User: How does an antibody grip a surface where hydrophobic side chains lie among charged and polar groups, when covering the former can mean stripping water from the latter? My target is the hydrogenase assembly protein HupF, and the binder is an antibody Fv.

Target: MCLGIPGRIVEIVDDSFDIAKVEVSGVKRNVSITLVRAEGIAPGDWVLVHVGFAMSKINEQEAMETQKALKLMGDPYTDELAMFHKSQIE

Starting design: VH: EVQLVQSGAEVKKPGSSVKVSCKASGGIFLDYEYSWVRQAPGQGLEWMGVIDAFLGQSDYAQKFQGRVTITADESTSTAYMELSSLRSEDTAVYYCARQDEDDPALTLYYWGQGTLVTVSS VL: NFMLTQPHSVSESPGKTVTISCTRSSGDISKTPVQWYQQRPGSAPTTVIYRSDERPSGVPDRFSGSIDSSSNSASLTISGLKTEDEADYYCQSIDVSLRAAVFGGGTKLTVL

Folding the sequences together gives this model.
């Protein structure tokens, strides 16, 4: 089980309930950003996602390093994403 | 149309395990998170845990930590809940639930029909 | 780690209006979406309100949801009561710090 999966904020879906849409290797889903709201969240930012929640804000270098670490561990999630399509972010 | 169809009723002995299935249709299985909720006879609703089907990540209510395992199988579009070390107090109807398309996690919009698990000797 | 408190039971006559309250013991109830579920005897819950004040397709417009920030509560209001509205009603909120769903204790609605 990975600690968190990097996702990129695509848009703020509902500001009143802190709902944002994130993209993980081409797959989009809504997550709660309440836990990271104080750090300032905008489209283009990176977060670590765990079961529908953004757990921390990260920068692009941290996102790429985390994605590389997940691939090296042979995580079924990472293998599935690689087969699904090639991401511009590794 | 979203449907969550659960496995049939089960009768179990104390100390054993039960695994309930929840087959999802009416959407892309991996796009959603699936929660499990139980209801003991005459009692209210009790959240047990959730799985993100795509990421394979699960979280559990503290009460069930160590006894519950929630999993998902993409090839069959099915979520599972396994509860171990069963006691008579685990007799309940077990439901799976899913969020609506644009809702955040833990918004339990669609519900399965329920699975009665009876624990008796 | 909060509770949602609902009245144990409420009753009202057909054609009248009832309001079921759901009070959150700590944390701001308006910051997370509140759901309301209807459960008839022997049946699974069904969603009658989501995102605090929205109705799923197929739910009559006589069902409405609202938030009162001053009392830190949500309310389900059912106008034009019908005998088929007799059911148990549950509110649900989200504990963001625990990443958990939290249910109210349920309210038995009797239509007499």

Model: We can weigh that trade by comparing each design with the template, meaning the best design so far. All structures and binding changes here are a computational model's predictions, not observations. Residues are numbered sequentially along each chain, without an antibody numbering scheme.

User: What does heavy-chain S58N + light-chain S30I do?

Model: The pair is predicted to be tolerated, with no gain, so the template stays. Heavy-chain position 58, in CDR-H2, only grazes target H50 and V51 either way, and light-chain position 30, in CDR-L1, remains at the fringe of target F17. The pose shifts, bringing light-chain I94 against target F53 and light-chain R99 against target H50, without evident benefit.

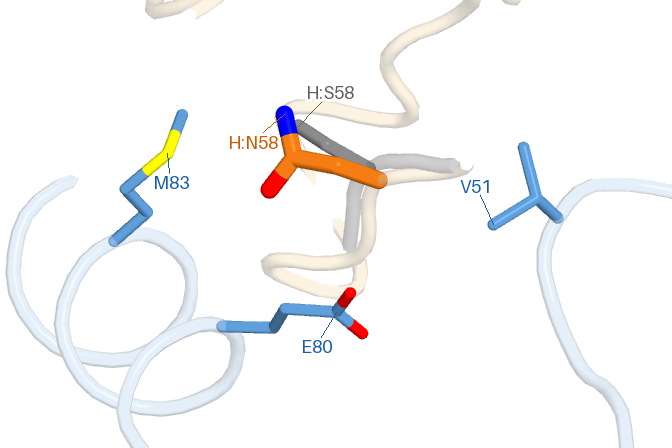
Heavy-chain S58N with target V51, E80 and M83 in blue, the old side chain in gray and the new in orange, and the old binder laid onto the new pose. Only one of the repeated predictions is pictured each time, with dashes for its possible hydrogen bonds; a bond that most other predictions lack is treated as absent in the text.

User: And heavy-chain D59T?

Model: It is predicted to impair binding and is dropped. This CDR-H2 aspartate hydrogen-bonds to target H50, whereas threonine merely brushes H50 and V51. The carboxylate probably offers the histidine an acceptor that threonine cannot place as well.

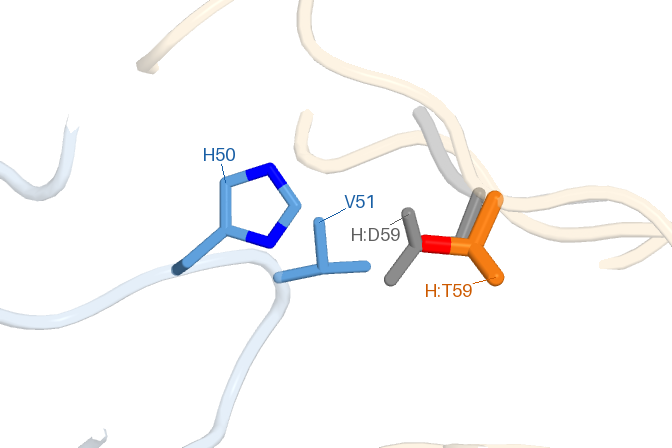
Heavy-chain D59T beside target H50 and V51.

User: What about heavy-chain D52Q?

Model: The predicted effect is neutral, and D52 stays. Glutamine at this CDR-H2 position still rests against target V51 but gives up the salt bridge to target R29, while heavy-chain framework E74 gains contact with target M83. The salt bridge may barely repay the cost of desolvating its charges.

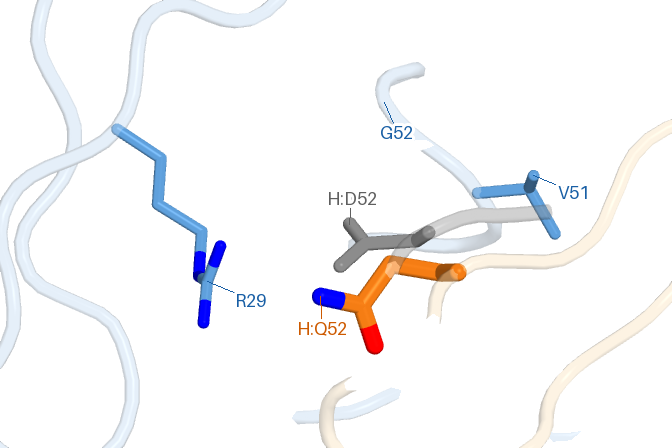
Heavy-chain D52Q with target R29, V51 and G52.

User: How does heavy-chain Q57F + light-chain R99V fare?

Model: This design is expected to be a weaker binder and is set aside. In CDR-H2, phenylalanine lies against target L3, G4, I5 and H50 but cannot make glutamine's hydrogen bond to H50. In CDR-L3, valine keeps target F53 and loses M55. Heavy-chain L30 and F54 also lose their hold on target R29. The new packing apparently fails to cover these losses, though either replacement could be responsible.

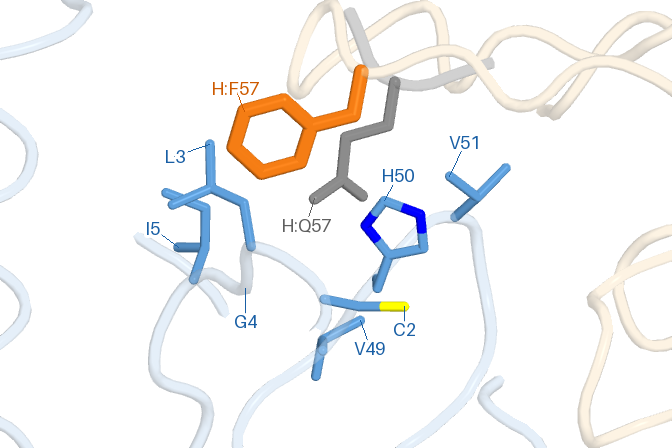
Heavy-chain Q57F among target L3, G4, I5 and H50.

User: What happens with heavy-chain E33H?

Model: It is predicted to improve binding, and this design becomes the template. The CDR-H1 glutamate hydrogen-bonds to the backbone of target G52. Histidine does too, and also sits against target V51 and G52, while light-chain I94 gains contact with target F53. A largely neutral ring plausibly suits this uncharged loop better than a carboxylate does.

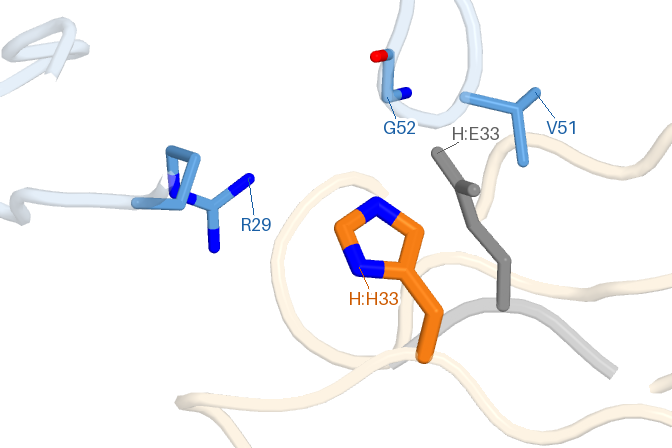
Heavy-chain E33H near target R29, V51 and G52.

User: And light-chain R99Q?

Model: It is predicted to be tolerated, leaving the template unchanged. Arginine lies against target H50, F53 and M55, and glutamine retains F53 and M55. This suggests that the position works through its carbon chain and does not need a positive charge.

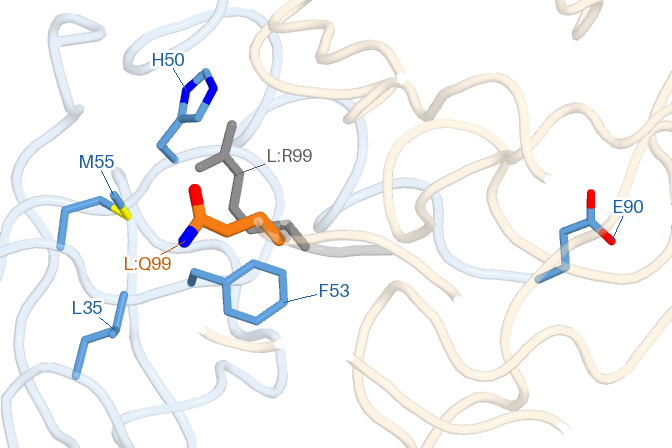
Light-chain R99Q with target H50, F53 and M55.

User: What about heavy-chain F54I + light-chain T32M?

Model: The calculation neither favors nor disfavors the pair, so it is not kept. Isoleucine in CDR-H2 preserves phenylalanine's contacts with target V27 and R29 and adds L81, so an aromatic ring seems optional. Methionine in CDR-L1, like threonine, only skims the target near F17. Heavy-chain D31 gains a backbone hydrogen bond to target R29, with no net reward.

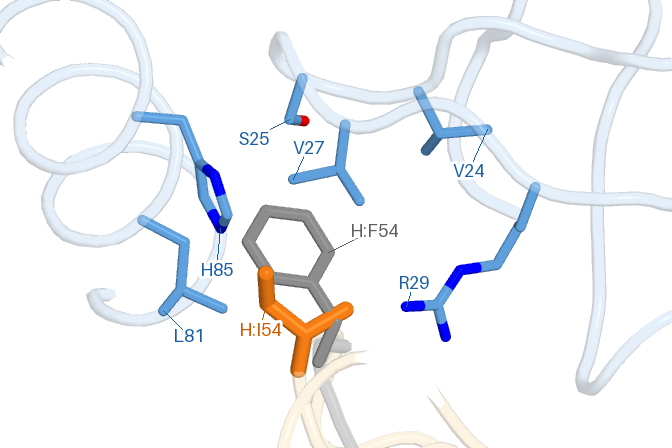
Heavy-chain F54I beside target V27, R29 and L81.

User: What does light-chain V96D do?

Model: It is predicted to be severely damaging and is rejected. This CDR-L3 valine nestles against target T34, L35 and F53. The variant yields no reliable bound structure, so its contacts are unknown. A likely cause is the cost of burying a carboxylate in a mostly hydrophobic patch.

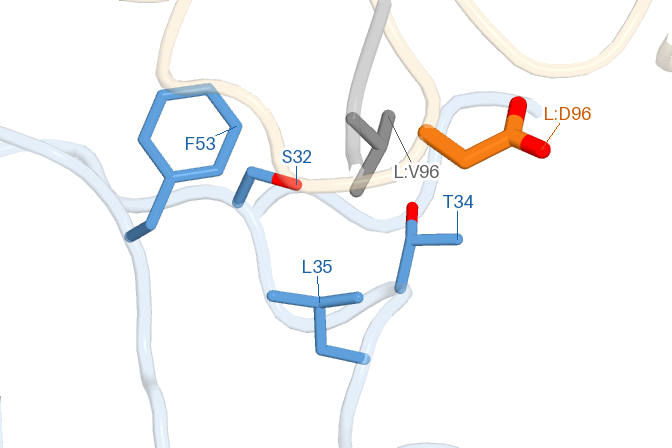
Light-chain V96D laid onto the earlier design's pose, with target S32, T34, L35 and F53.

User: And heavy-chain I51V?

Model: The predicted effect is neutral, and the template stands. This CDR-H2 isoleucine hardly reaches target V51, and valine makes no consistent contact, so there is probably little to lose by trimming it.

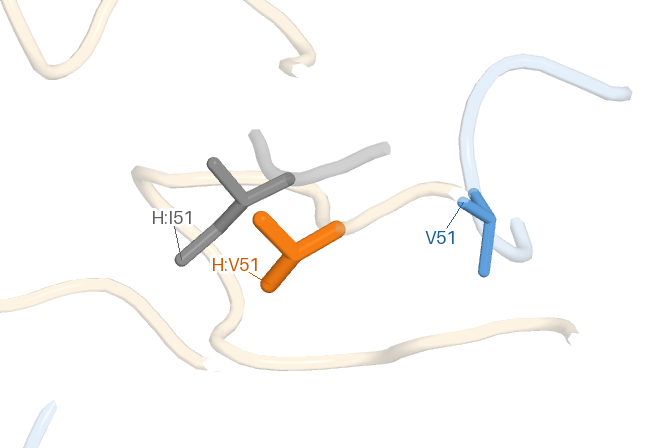
Heavy-chain I51V near the target's V51.

User: How about heavy-chain E101H?

Model: It is expected to bind about as well as the template and is not adopted. The CDR-H3 glutamate only brushes target N30, and histidine finds no stable partner. The backbone hydrogen bond from heavy-chain D31 to target R29 appears here too, again without an advantage.

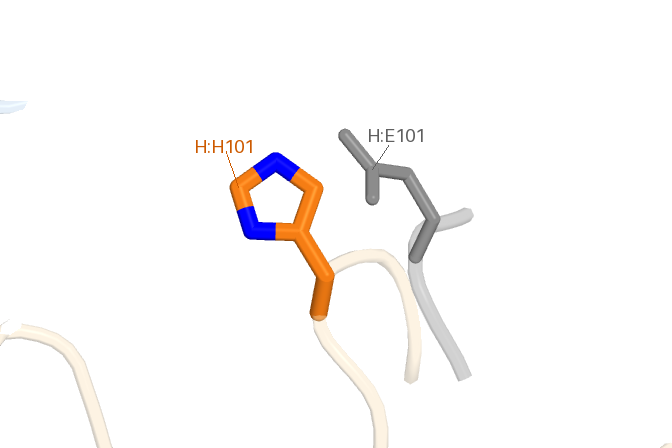
Heavy-chain E101H, with no target residue close enough to be drawn.

User: What comes of heavy-chain P104T + light-chain R99I?

Model: The pair is favored by the calculation, and both replacements enter the template. Threonine in CDR-H3 keeps proline's contact with target I19 and adds S32. Isoleucine holds target F53 and M55 while exchanging H50 for V51, a hydrophobic setting that should suit it. Light-chain R51 also settles against target F17. Because the replacements come together, neither can take the credit alone.

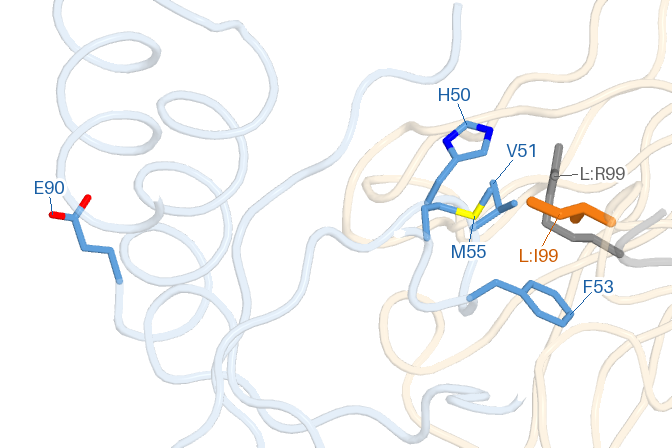
Light-chain R99I among target H50, V51, F53 and M55.

User: And heavy-chain L30F + light-chain I99L?

Model: They are predicted to be tolerated but are not carried forward. In CDR-H1, phenylalanine reaches target F84, where leucine only grazes target R29. Meanwhile light-chain L99 keeps target F53 and M55 but loses V51, a contact heavy-chain D52 also loses. Gains and losses may cancel, or may all be small.

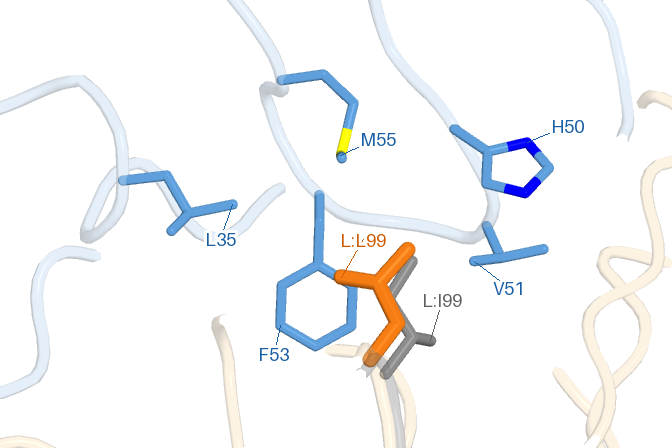
Light-chain I99L with target V51, F53 and M55.

User: What about heavy-chain H33F + D100E?

Model: Predicted binding is essentially unchanged, and the template stays. Phenylalanine lacks histidine's hydrogen bond to the target G52 backbone but covers target R29, V51 and G52, and heavy-chain L55 picks up target Y77. Heavy-chain position 100, in CDR-H3, has no lasting contact either way. Ring packing at position 33 may thus make up for the missing bond.

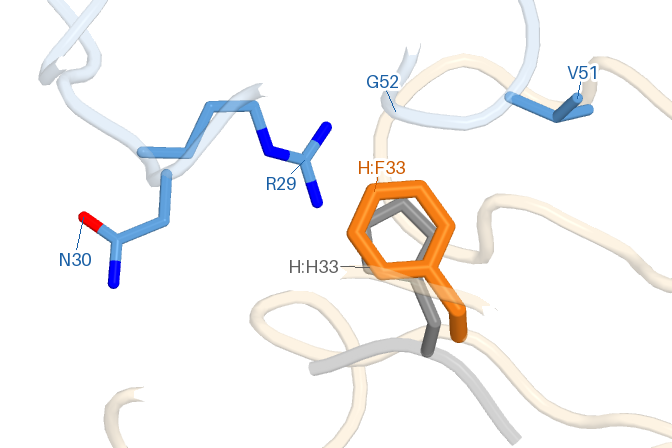
Heavy-chain H33F beside target R29, N30, V51 and G52.

User: How does heavy-chain A53P + T104I fare?

Model: The combination is predicted to be advantageous and becomes the template. Isoleucine keeps target I19 and S32 and extends along the strand to N30 and V31, while neighboring heavy-chain D103 gains a backbone hydrogen bond to target N30. Neither alanine nor proline at position 53 steadily touches the target. The broader packing is the visible explanation, but proline could contribute by stiffening CDR-H2, and the two effects are not separated.

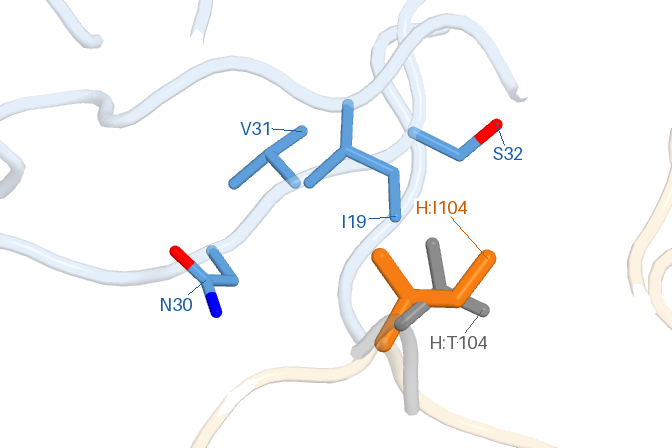
Heavy-chain T104I with target I19, N30, V31 and S32.

User: And heavy-chain L30S?

Model: The predicted effect is neutral, so leucine stays. In this template it leans on target F84, whereas serine only skims target R29. The F84 contact appears to be worth little.

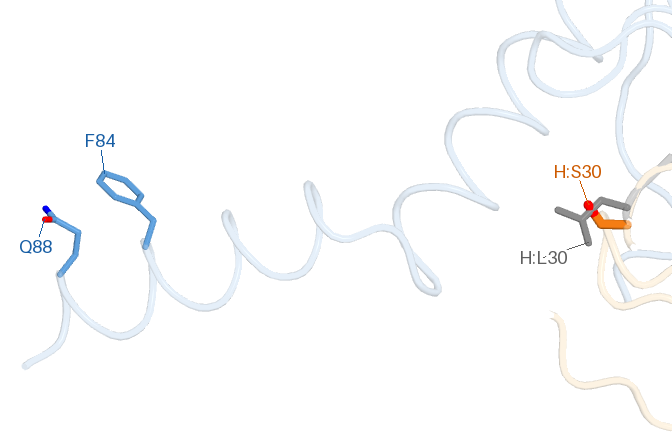
Heavy-chain L30S near target F84 and Q88.

User: Which design is best overall?

Model: The one carrying heavy-chain E33H + A53P + P104I and light-chain R99I. It is expected to be a much stronger binder than the start, and its interface is modelled with confidence.

Final design: VH: EVQLVQSGAEVKKPGSSVKVSCKASGGIFLDYHYSWVRQAPGQGLEWMGVIDPFLGQSDYAQKFQGRVTITADESTSTAYMELSSLRSEDTAVYYCARQDEDDIALTLYYWGQGTLVTVSS VL: NFMLTQPHSVSESPGKTVTISCTRSSGDISKTPVQWYQQRPGSAPTTVIYRSDERPSGVPDRFSGSIDSSSNSASLTISGLKTEDEADYYCQSIDVSLIAAVFGGGTKLTVL

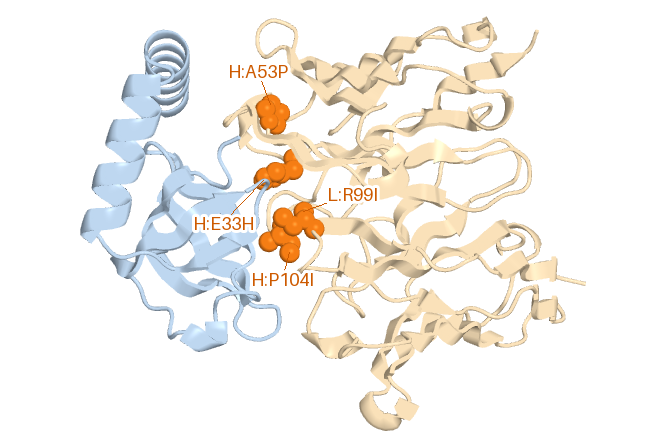
The final complex, with the target in pale blue, the binder in pale orange and the side chains that differ from the start as orange spheres.

User: So what does this target want from a binder?

Model: The predictions favor hydrophobic cover around target F53. Light-chain V96 supplies it on the side of target T34 and L35, supported on F53 by light-chain I94 and heavy-chain L106. Light-chain position 99 spans target F53 and M55, where isoleucine or leucine fits and no charge seems necessary.

On the heavy chain, they favor a ring at position 33 against target V51 and G52, and aspartate at position 59 to hydrogen-bond with target H50. Isoleucine at heavy-chain position 104, lying on target I19 and N30 to S32, is favored in company with heavy-chain P53. Glutamine is the safer choice at heavy-chain position 57, where it bonds to the backbone of target V49 and V51 in the final model.

Above all, the predictions argue against a carboxylate at light-chain position 96, and also against one at heavy-chain position 33 or giving up the hydrogen bonds around target H50. They offer little reward for the replacements at the rim, such as those at heavy-chain positions 30, 51, 58 and 101, and an added contact does not by itself mean better predicted binding.